Variants of a nanobody against ribosomal protein bL17

A glutamate at the end of a helix, flanked by arginines, marks this site on large ribosomal subunit protein bL17 from Synechococcus sp. The binder was a 126-residue nanobody. Nothing was measured experimentally: all structures and binding effects are computational predictions.

Target sequence: MRHRRRTPHLNKPADQRKALMRALTTALLREGRITTTKARAKAIRATTEKMITLAKDGSLAARRQALAYIYDKELVRSLFEQAPERYRDRPGGYTRILRTVRRRGDGAEMAVIELV

Starting nanobody: QVQLVETGGGLVQPGGSLRLSCTASGFTLNNYGRRWVRQAPGKGLEWLSGIYAFGSTTTYADSVKGRFTISRDNAKNTLYLQMNSLQPDDTAVYFCAAPGYYFELGRYIRSGGGYWGQGTQVTVSS

Computed backbone of the complex, before any changes:
């Protein structure tokens, strides 16, 4: 018995979620603050803080890791230039999540996530 | 109270220049990405230029690269857009925006979670 294994893989939910998480992480680092669903805000906190930790490390290996995740090369350059100074005295906890009003239409729980 | 106020719009002839200013109150622009966008009559929002939350890296849309220059004065909590070689299709309402709700690839969305000014009208006409 076959399940759905013969269907071409075009946009599996996991691939779409990975792409969305990368886009939201990139947007948060570009902007310093974004509004998204509460679930998405919680999910991108870890990846955003990982990118900041890599920038504080500053090694070539750390930069390569950041470039593998964040496609925006100019953003990675800016992040590696400024994060060590901005977070010099902070060992972690580089993001803050605040609740906001529910989204119109579907009533989704929304949150603001911002860089400290 | 958080506000963004754009100034410097007006009527200008083709080939002319204008400098737009955007002053923030109630929050510090320097800690956040900020950008200029415009909306021509009957059209959606078009991103023009931005400064990332980190560093001094500036970015430009191809349509304005070489003609427009974004800059900032952190002491005055102010963002600038110098616009040169203006053409009639630059006619629009120009907004500055501080961090807001931008979740769609390739789309900029005015959202209730971001800060936007009222806009300043730029009209390029003979």
């Amino acid at each position: 018995m076959r399940h759905r294994r013969r269907t071409p893989h075009l946009n599996k939910p996991a691939d779409q979620r990975k792409a969305l998480m990368r886009a939201l992480t990139t947007a948060l680092l570009r902007e310093g603050r974004i509004t998204t669903t509460k679930a998405r805000a919680k999910a991108i906190r870890a990846t955003t803080e990982k990118m900041i930790t890599l920038a504080k490390d500053g090694s070539l290996a750390a930069r390569r890791q950041a470039l593998a995740y964040i496609y925006d090369k100019e953003l990675v350059r800016s992040l590696f230039e400024q994060a060590p100074e901005r977070y010099r005295d902070r060992p972690g906890g580089y993001t803050r999540i605040l609740r906001t009003v529910r989204r119109r239409g579907d009533g989704a729980e929304m949150a603001v996530i911002e860089l400290v | 109270q958080v506000q963004l106020v754009e100034t410097g719009g007006g009527l200008v002839q083709p080939g002319g220049s204008l400098r737009l200013s955007c002053t923030a109150s109630g929050f510090t622009l320097n800690n956040y990405g900020r950008r200029w966008v415009r909306q021509a009559p009957g059209k959606g929002l078009e991103w023009l230029s931005g400064i990332y939350a980190f560093g001094s890296t500036t970015t430009y849309a191809d349509s304005v690269k070489g003609r427009f220059t974004i800059s900032r004065d952190n002491a005055k909590n102010t963002l600038y857009l110098q616009m040169n070689s203006l053409q009639p299709d630059d006619t629009a309402v120009y907004f500055c925006a501080a961090p807001g709700y931008y979740f769609e690839l390739g789309r900029y969305i005015r959202s209730g979670g971001g800060y936007w000014g009222q806009g300043t009208q730029v009209t390029v006409s003979s």

Numbering runs sequentially along each chain, not by an antibody scheme. That glutamate, target E31, initially made a backbone hydrogen bond with binder G33, formed a salt bridge with binder R35 and lay against binder P99. In CDR2, Y52 rested on target R30, D72, E74 and L75, while F54 sat among target residues including L29, L79, Y87 and L115. Each candidate was compared with its parent, the best design up to that point.

Introduced into the starting design, N31D produced no net change in predicted binding. This CDR1 asparagine only brushed target R86, and the aspartate grazed target G32 and R86 without turning its charge into a salt bridge.

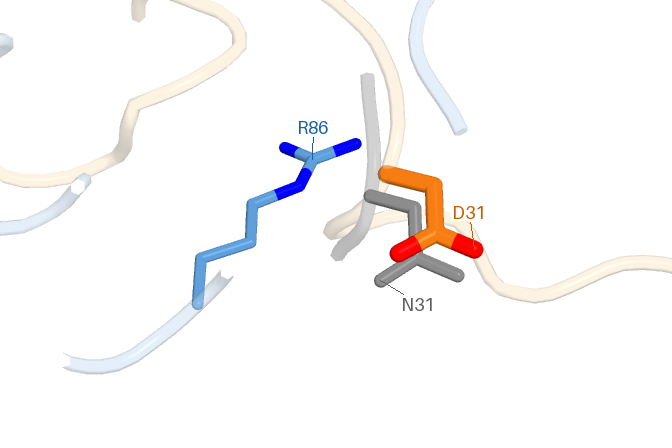
N31D is shown beside target R86, with the old side chain gray, the new one orange and target residues blue. Throughout, dashed lines are the polar contacts of just the one model drawn; only those that persist from model to model count as bonds in the text.

Next to the parent, the G33R variant was predicted to bind equally well. The CDR1 arginine kept the backbone hydrogen bond to target E31 and added packing and a salt bridge there. The pose also shifted, and the rearrangement may have offset those gains.

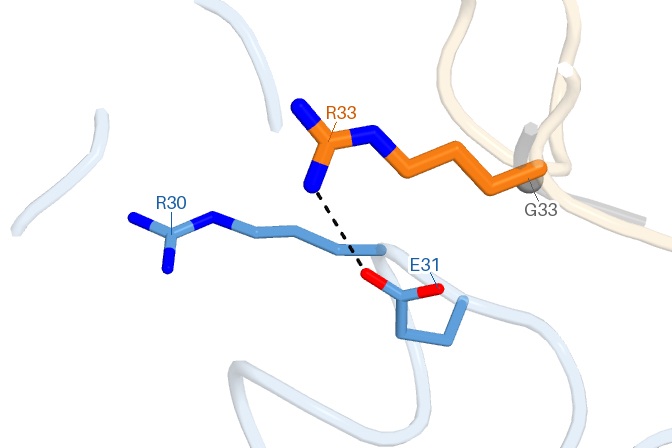
G33R is shown with target R30 and E31.

With G55N, the modelled grip on the target stayed about the same. Glycine and asparagine alike skimmed target Q82 from CDR2. The neighboring F54 gained a backbone hydrogen bond to target Q82, but some packing on target E74 and R86 was lost.

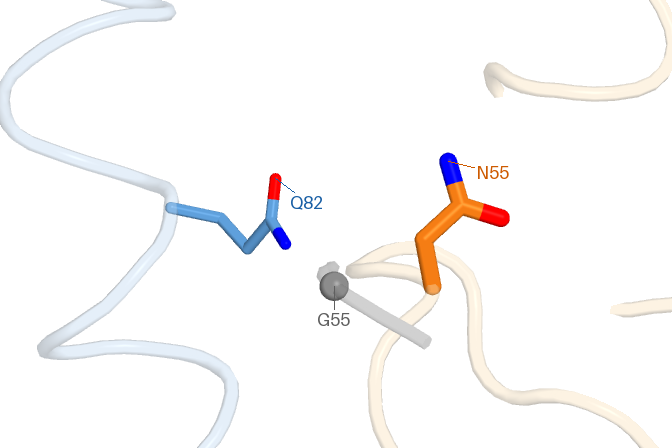
G55N is shown with target Q82.

For Y102D, the computed verdict was strongly beneficial, and this candidate became the parent. The CDR3 tyrosine had scarcely reached target A27, whereas the aspartate settled against T35 on a target strand. The pose shifted, bringing binder Y101 against target E31 and giving binder Y52 a hydrogen bond to target R30. A short acidic residue may have let the loop seat better on this arginine-rich surface.

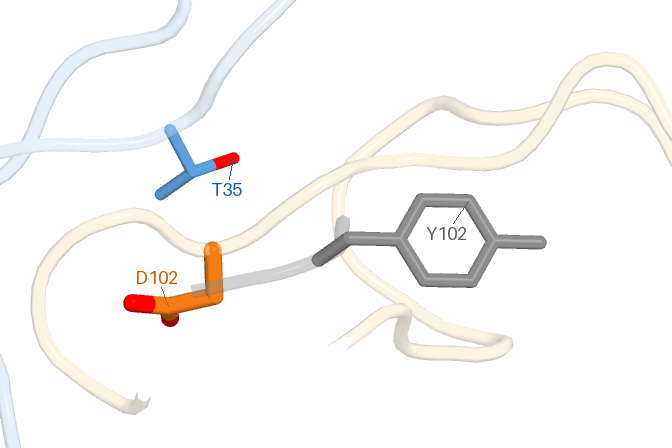
Y102D is shown with target T35, the old binder laid onto the new pose.

The E104Q candidate was classed as sharply affinity-reducing in the prediction. In CDR3, E104 had hydrogen-bonded to target T36, packed against target T36, T37 and R40, and formed salt bridges with target R40 and R103. Glutamine managed only a hydrogen bond to target R103, and binder D102 came away from target T35. Since the two side chains are similar in size, the missing charge was the likely cause.

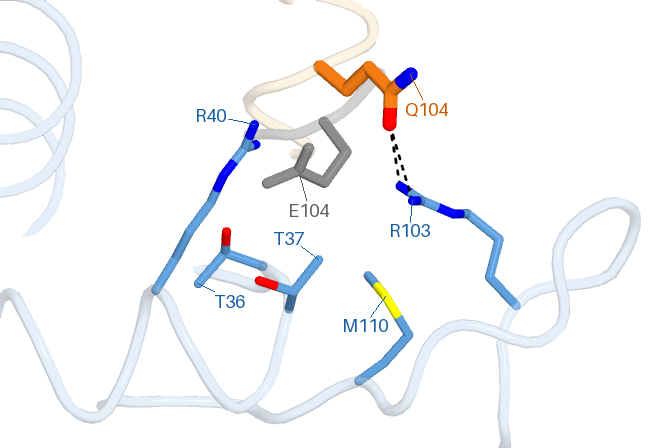
E104Q is shown with target T36, T37, R40, R103 and M110.

The outcome of F103V for predicted engagement was a loss. This CDR3 phenylalanine had covered L20, A23, L24 and A27, a hydrophobic face of a target helix. Valine kept the backbone hydrogen bond to target T35 but met only L24 of that face, along with target I34 and T36. It was probably too short to span the patch.

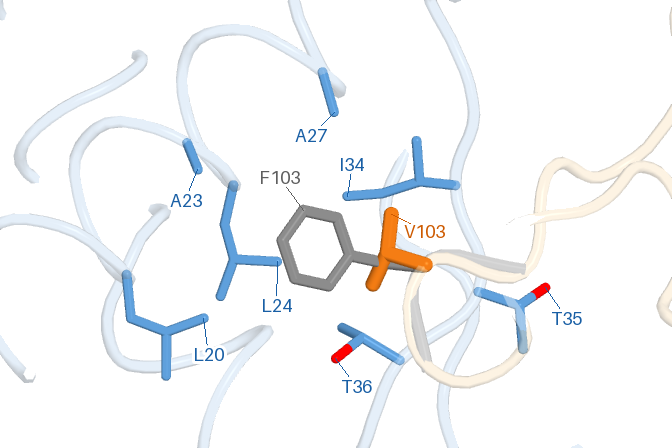
F103V is shown with target L20, A23, L24, A27 and I34 to T36.

Made in the same parent, F103Y lowered predicted binding. Tyrosine retained the helix contacts and the backbone hydrogen bond, although binder E104 stopped packing against target R40. The added hydroxyl may have been awkward to accommodate beside so nonpolar a surface.

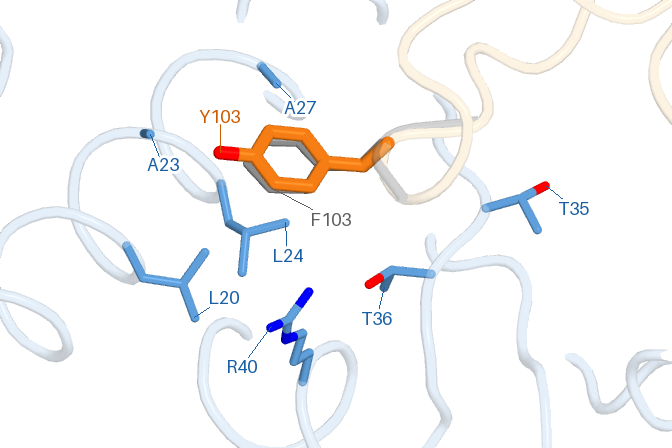
F103Y is shown with target L20, A23, L24, A27, T35, T36 and R40.

Compared with the parent, the E104L variant was expected to bind far worse. Leucine gave up the glutamate's salt bridges and hydrogen bond for glancing contact with target T37, R40, R103 and M110, and binder D102 again left target T35. A hydrocarbon side chain apparently had little to offer this polar, basic patch.

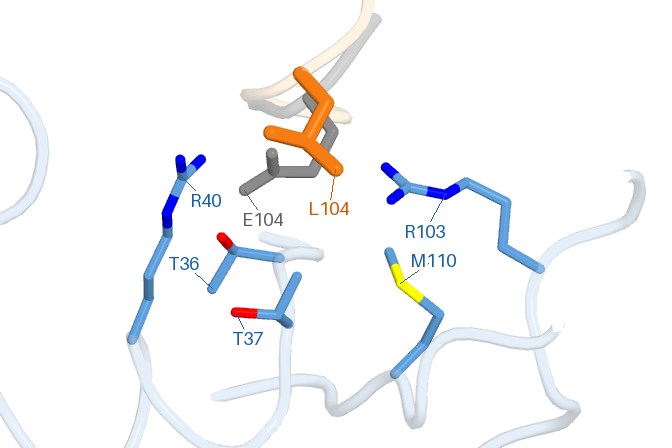
E104L is shown with target T36, T37, R40, R103 and M110.

With D102L, the binder gripped the target far worse in the model. Leucine lay against target L24 instead of T35, and binder E104 lost its packing on target R40. Leucine branches much as aspartate does, which suggests that polarity or charge mattered here beyond shape.

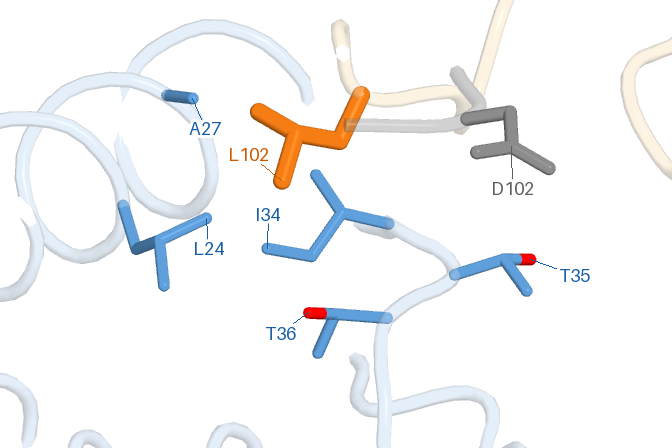
D102L is shown with target L24, A27, I34, T35 and T36.

The predicted effect of Y52D was inconsequential. The CDR2 tyrosine had hydrogen-bonded to target R30 and D72 and leaned on both, as well as on target L75. Aspartate kept only the packing on R30 and put a like charge near D72. That this was tolerated suggests the ring contributed little overall.

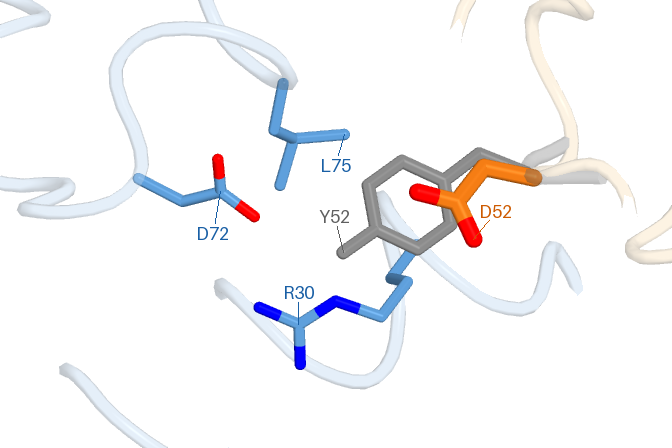
Y52D is shown with target R30, D72 and L75.

The D102Q candidate came out as strongly reducing predicted affinity. Glutamine reached target M110 in place of T35, and its loop neighbors loosened: Y101 lost its packing on target E31 and I34, and F103 came off target L20. As with tyrosine and leucine, a larger, uncharged residue seemed unable to seat CDR3 as aspartate did.

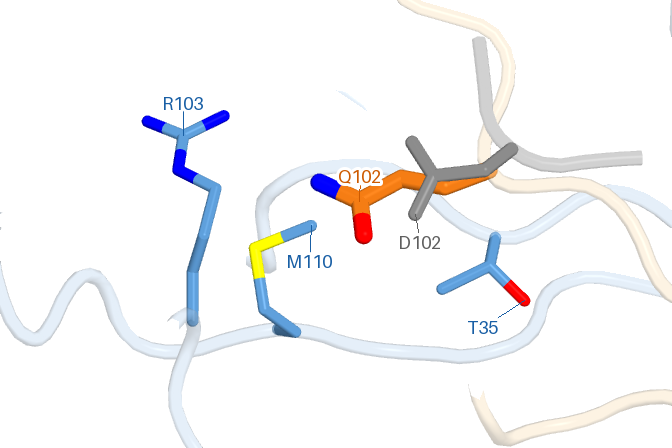
D102Q is shown with target T35, R103 and M110.

For F103M, the result was a loss in computed engagement. Methionine preserved the backbone hydrogen bond and touched target L24, A27, I34 and T36, but missed L20 and A23. Taken with valine and tyrosine, this pointed to a preference for a broad, wholly nonpolar ring.

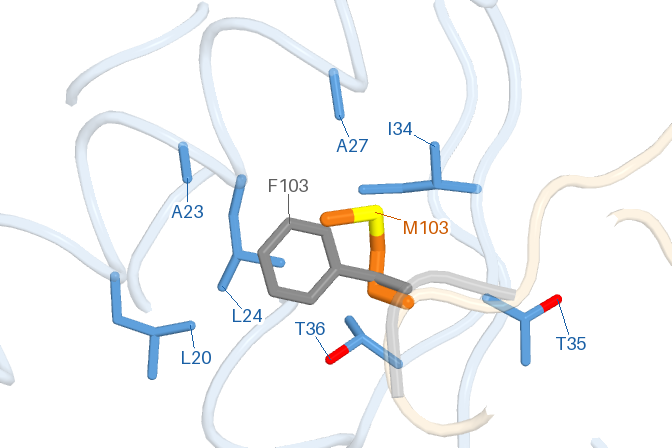
F103M is shown with target L20, A23, L24, A27 and I34 to T36.

Placed in the parent, Y52K left predicted binding essentially unchanged. Lysine still rested on target R30, trading the tyrosine's other contacts for a salt bridge with target E31. This position had now accepted either charge without benefiting from one.

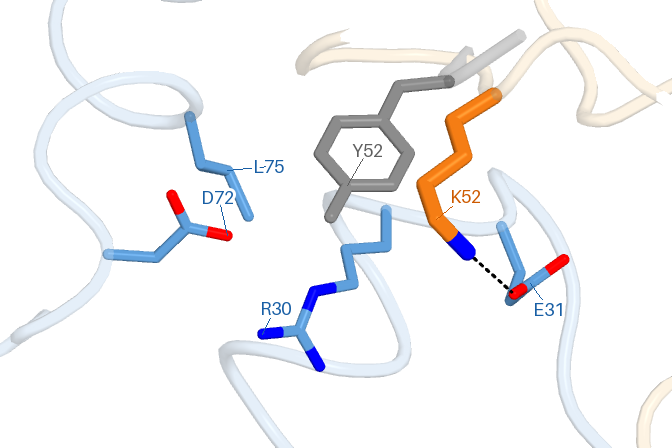
Y52K is shown with target R30, E31, D72 and L75.

Beside the parent, the E104T variant was predicted to bind worse. Short and neutral, threonine made no salt bridges and only grazed target T35, T36, R40 and R103. The penalty was smaller than for glutamine or leucine, perhaps because binder D102 stayed against target T35.

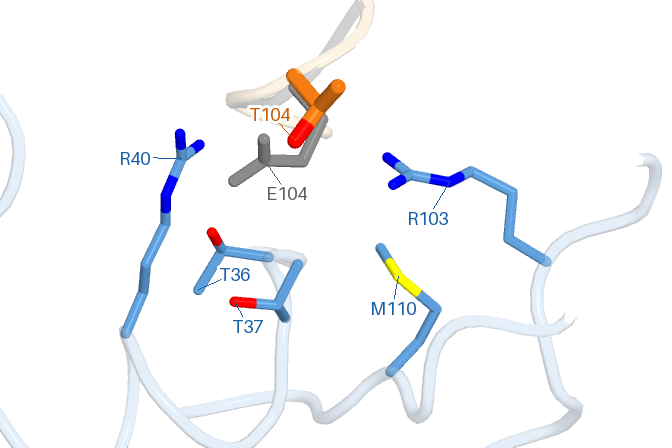
E104T is shown with target T36, T37, R40, R103 and M110.

With P99G, the modelled grip improved, and the edit was carried forward alongside Y102D. The CDR3 proline had been marginally in touch with target R33, and glycine made similarly faint contact with target E31 and R33. Elsewhere, binder Y32 gained a hydrogen bond to target E114. Removing the proline's backbone constraint may have let the loops settle more comfortably.

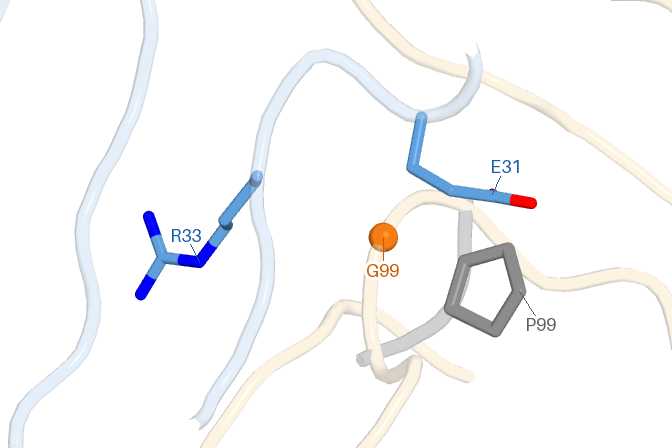
P99G is shown with target E31 and R33.

On F54H, the computed verdict was neutral. The CDR2 phenylalanine had nestled among target S78, L79, Q82, A83, R86, Y87 and L115. Histidine packed against only Q82 and R86, but its new hydrogen bond to target R86 may have compensated.

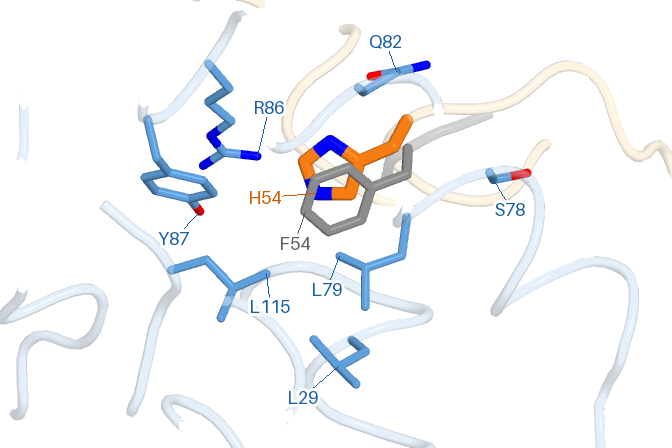
F54H is shown with target L29, S78, L79, Q82, R86, Y87 and L115.

The R34K candidate was predicted to be affinity-enhancing and became the parent. Neither arginine nor lysine at this CDR1 position made lasting contact with the target, and binder E104 lost its salt bridge to target R103. The contacts do not explain the gain.

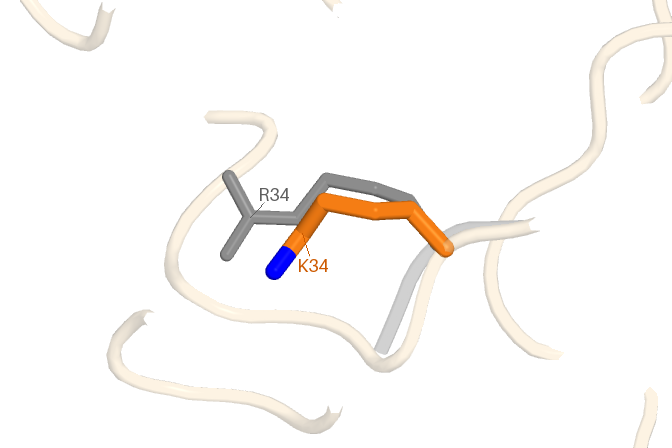
R34K is shown with no target residue near enough to draw.

The outcome of Y101T for predicted engagement was a large loss. Threonine kept this CDR3 position's backbone hydrogen bond to target T35 but lost the ring's packing against target E31 and I34. New contacts from binder R35 to target E31 and from binder Y52 to target D72 did not make up for it, so the ring's bulk probably mattered.

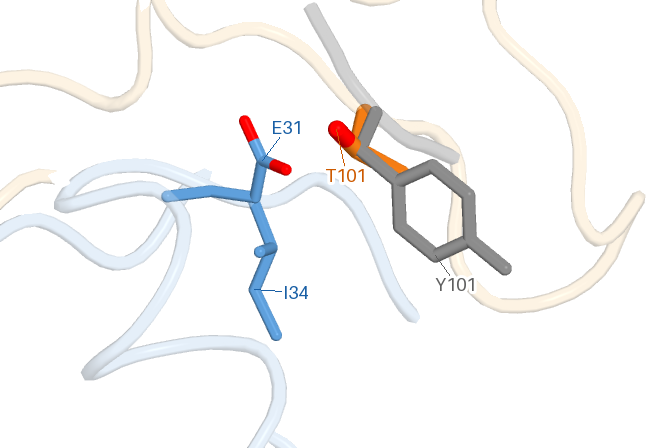
Y101T is shown with target E31 and I34.

The best design overall carried R34K, P99G and Y102D. It was predicted to bind far better than the start, with a confidently modelled interface.

Final nanobody: QVQLVETGGGLVQPGGSLRLSCTASGFTLNNYGKRWVRQAPGKGLEWLSGIYAFGSTTTYADSVKGRFTISRDNAKNTLYLQMNSLQPDDTAVYFCAAGGYDFELGRYIRSGGGYWGQGTQVTVSS

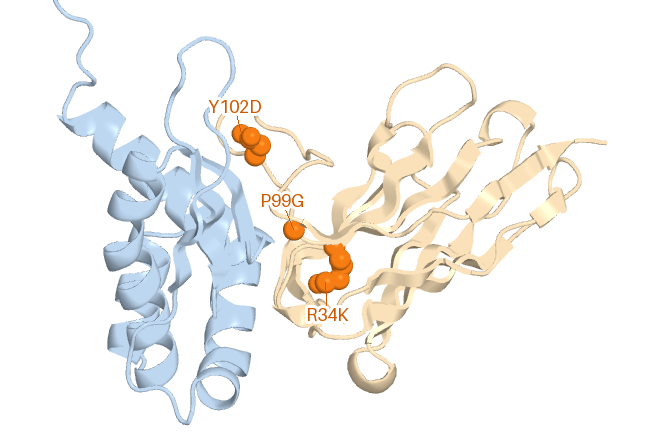
The final complex is shown with the target pale blue, the binder pale orange and side chains that differ from the start as orange spheres.

The predictions favor a binder that lays CDR3 along the target strand around T35, held by backbone hydrogen bonds from binder positions 101 and 103. Their preferred side chains are a tyrosine at 101 against target E31 and I34, an aspartate at 102 against target T35, a phenylalanine at 103 across the target helix from L20 to A27, and a glutamate at 104 reaching target T36 and R40. They also favor glycine at binder 99 and lysine at binder 34, probably for indirect reasons. Binder positions 31, 33, 52, 54 and 55 tolerated the edits tried, and added salt bridges to target E31 brought no net predicted gain. The changes to avoid are shrinking the ring at 101, putting a larger neutral residue at 102, making 103 aliphatic or adding a hydroxyl to it, and removing the negative charge at 104.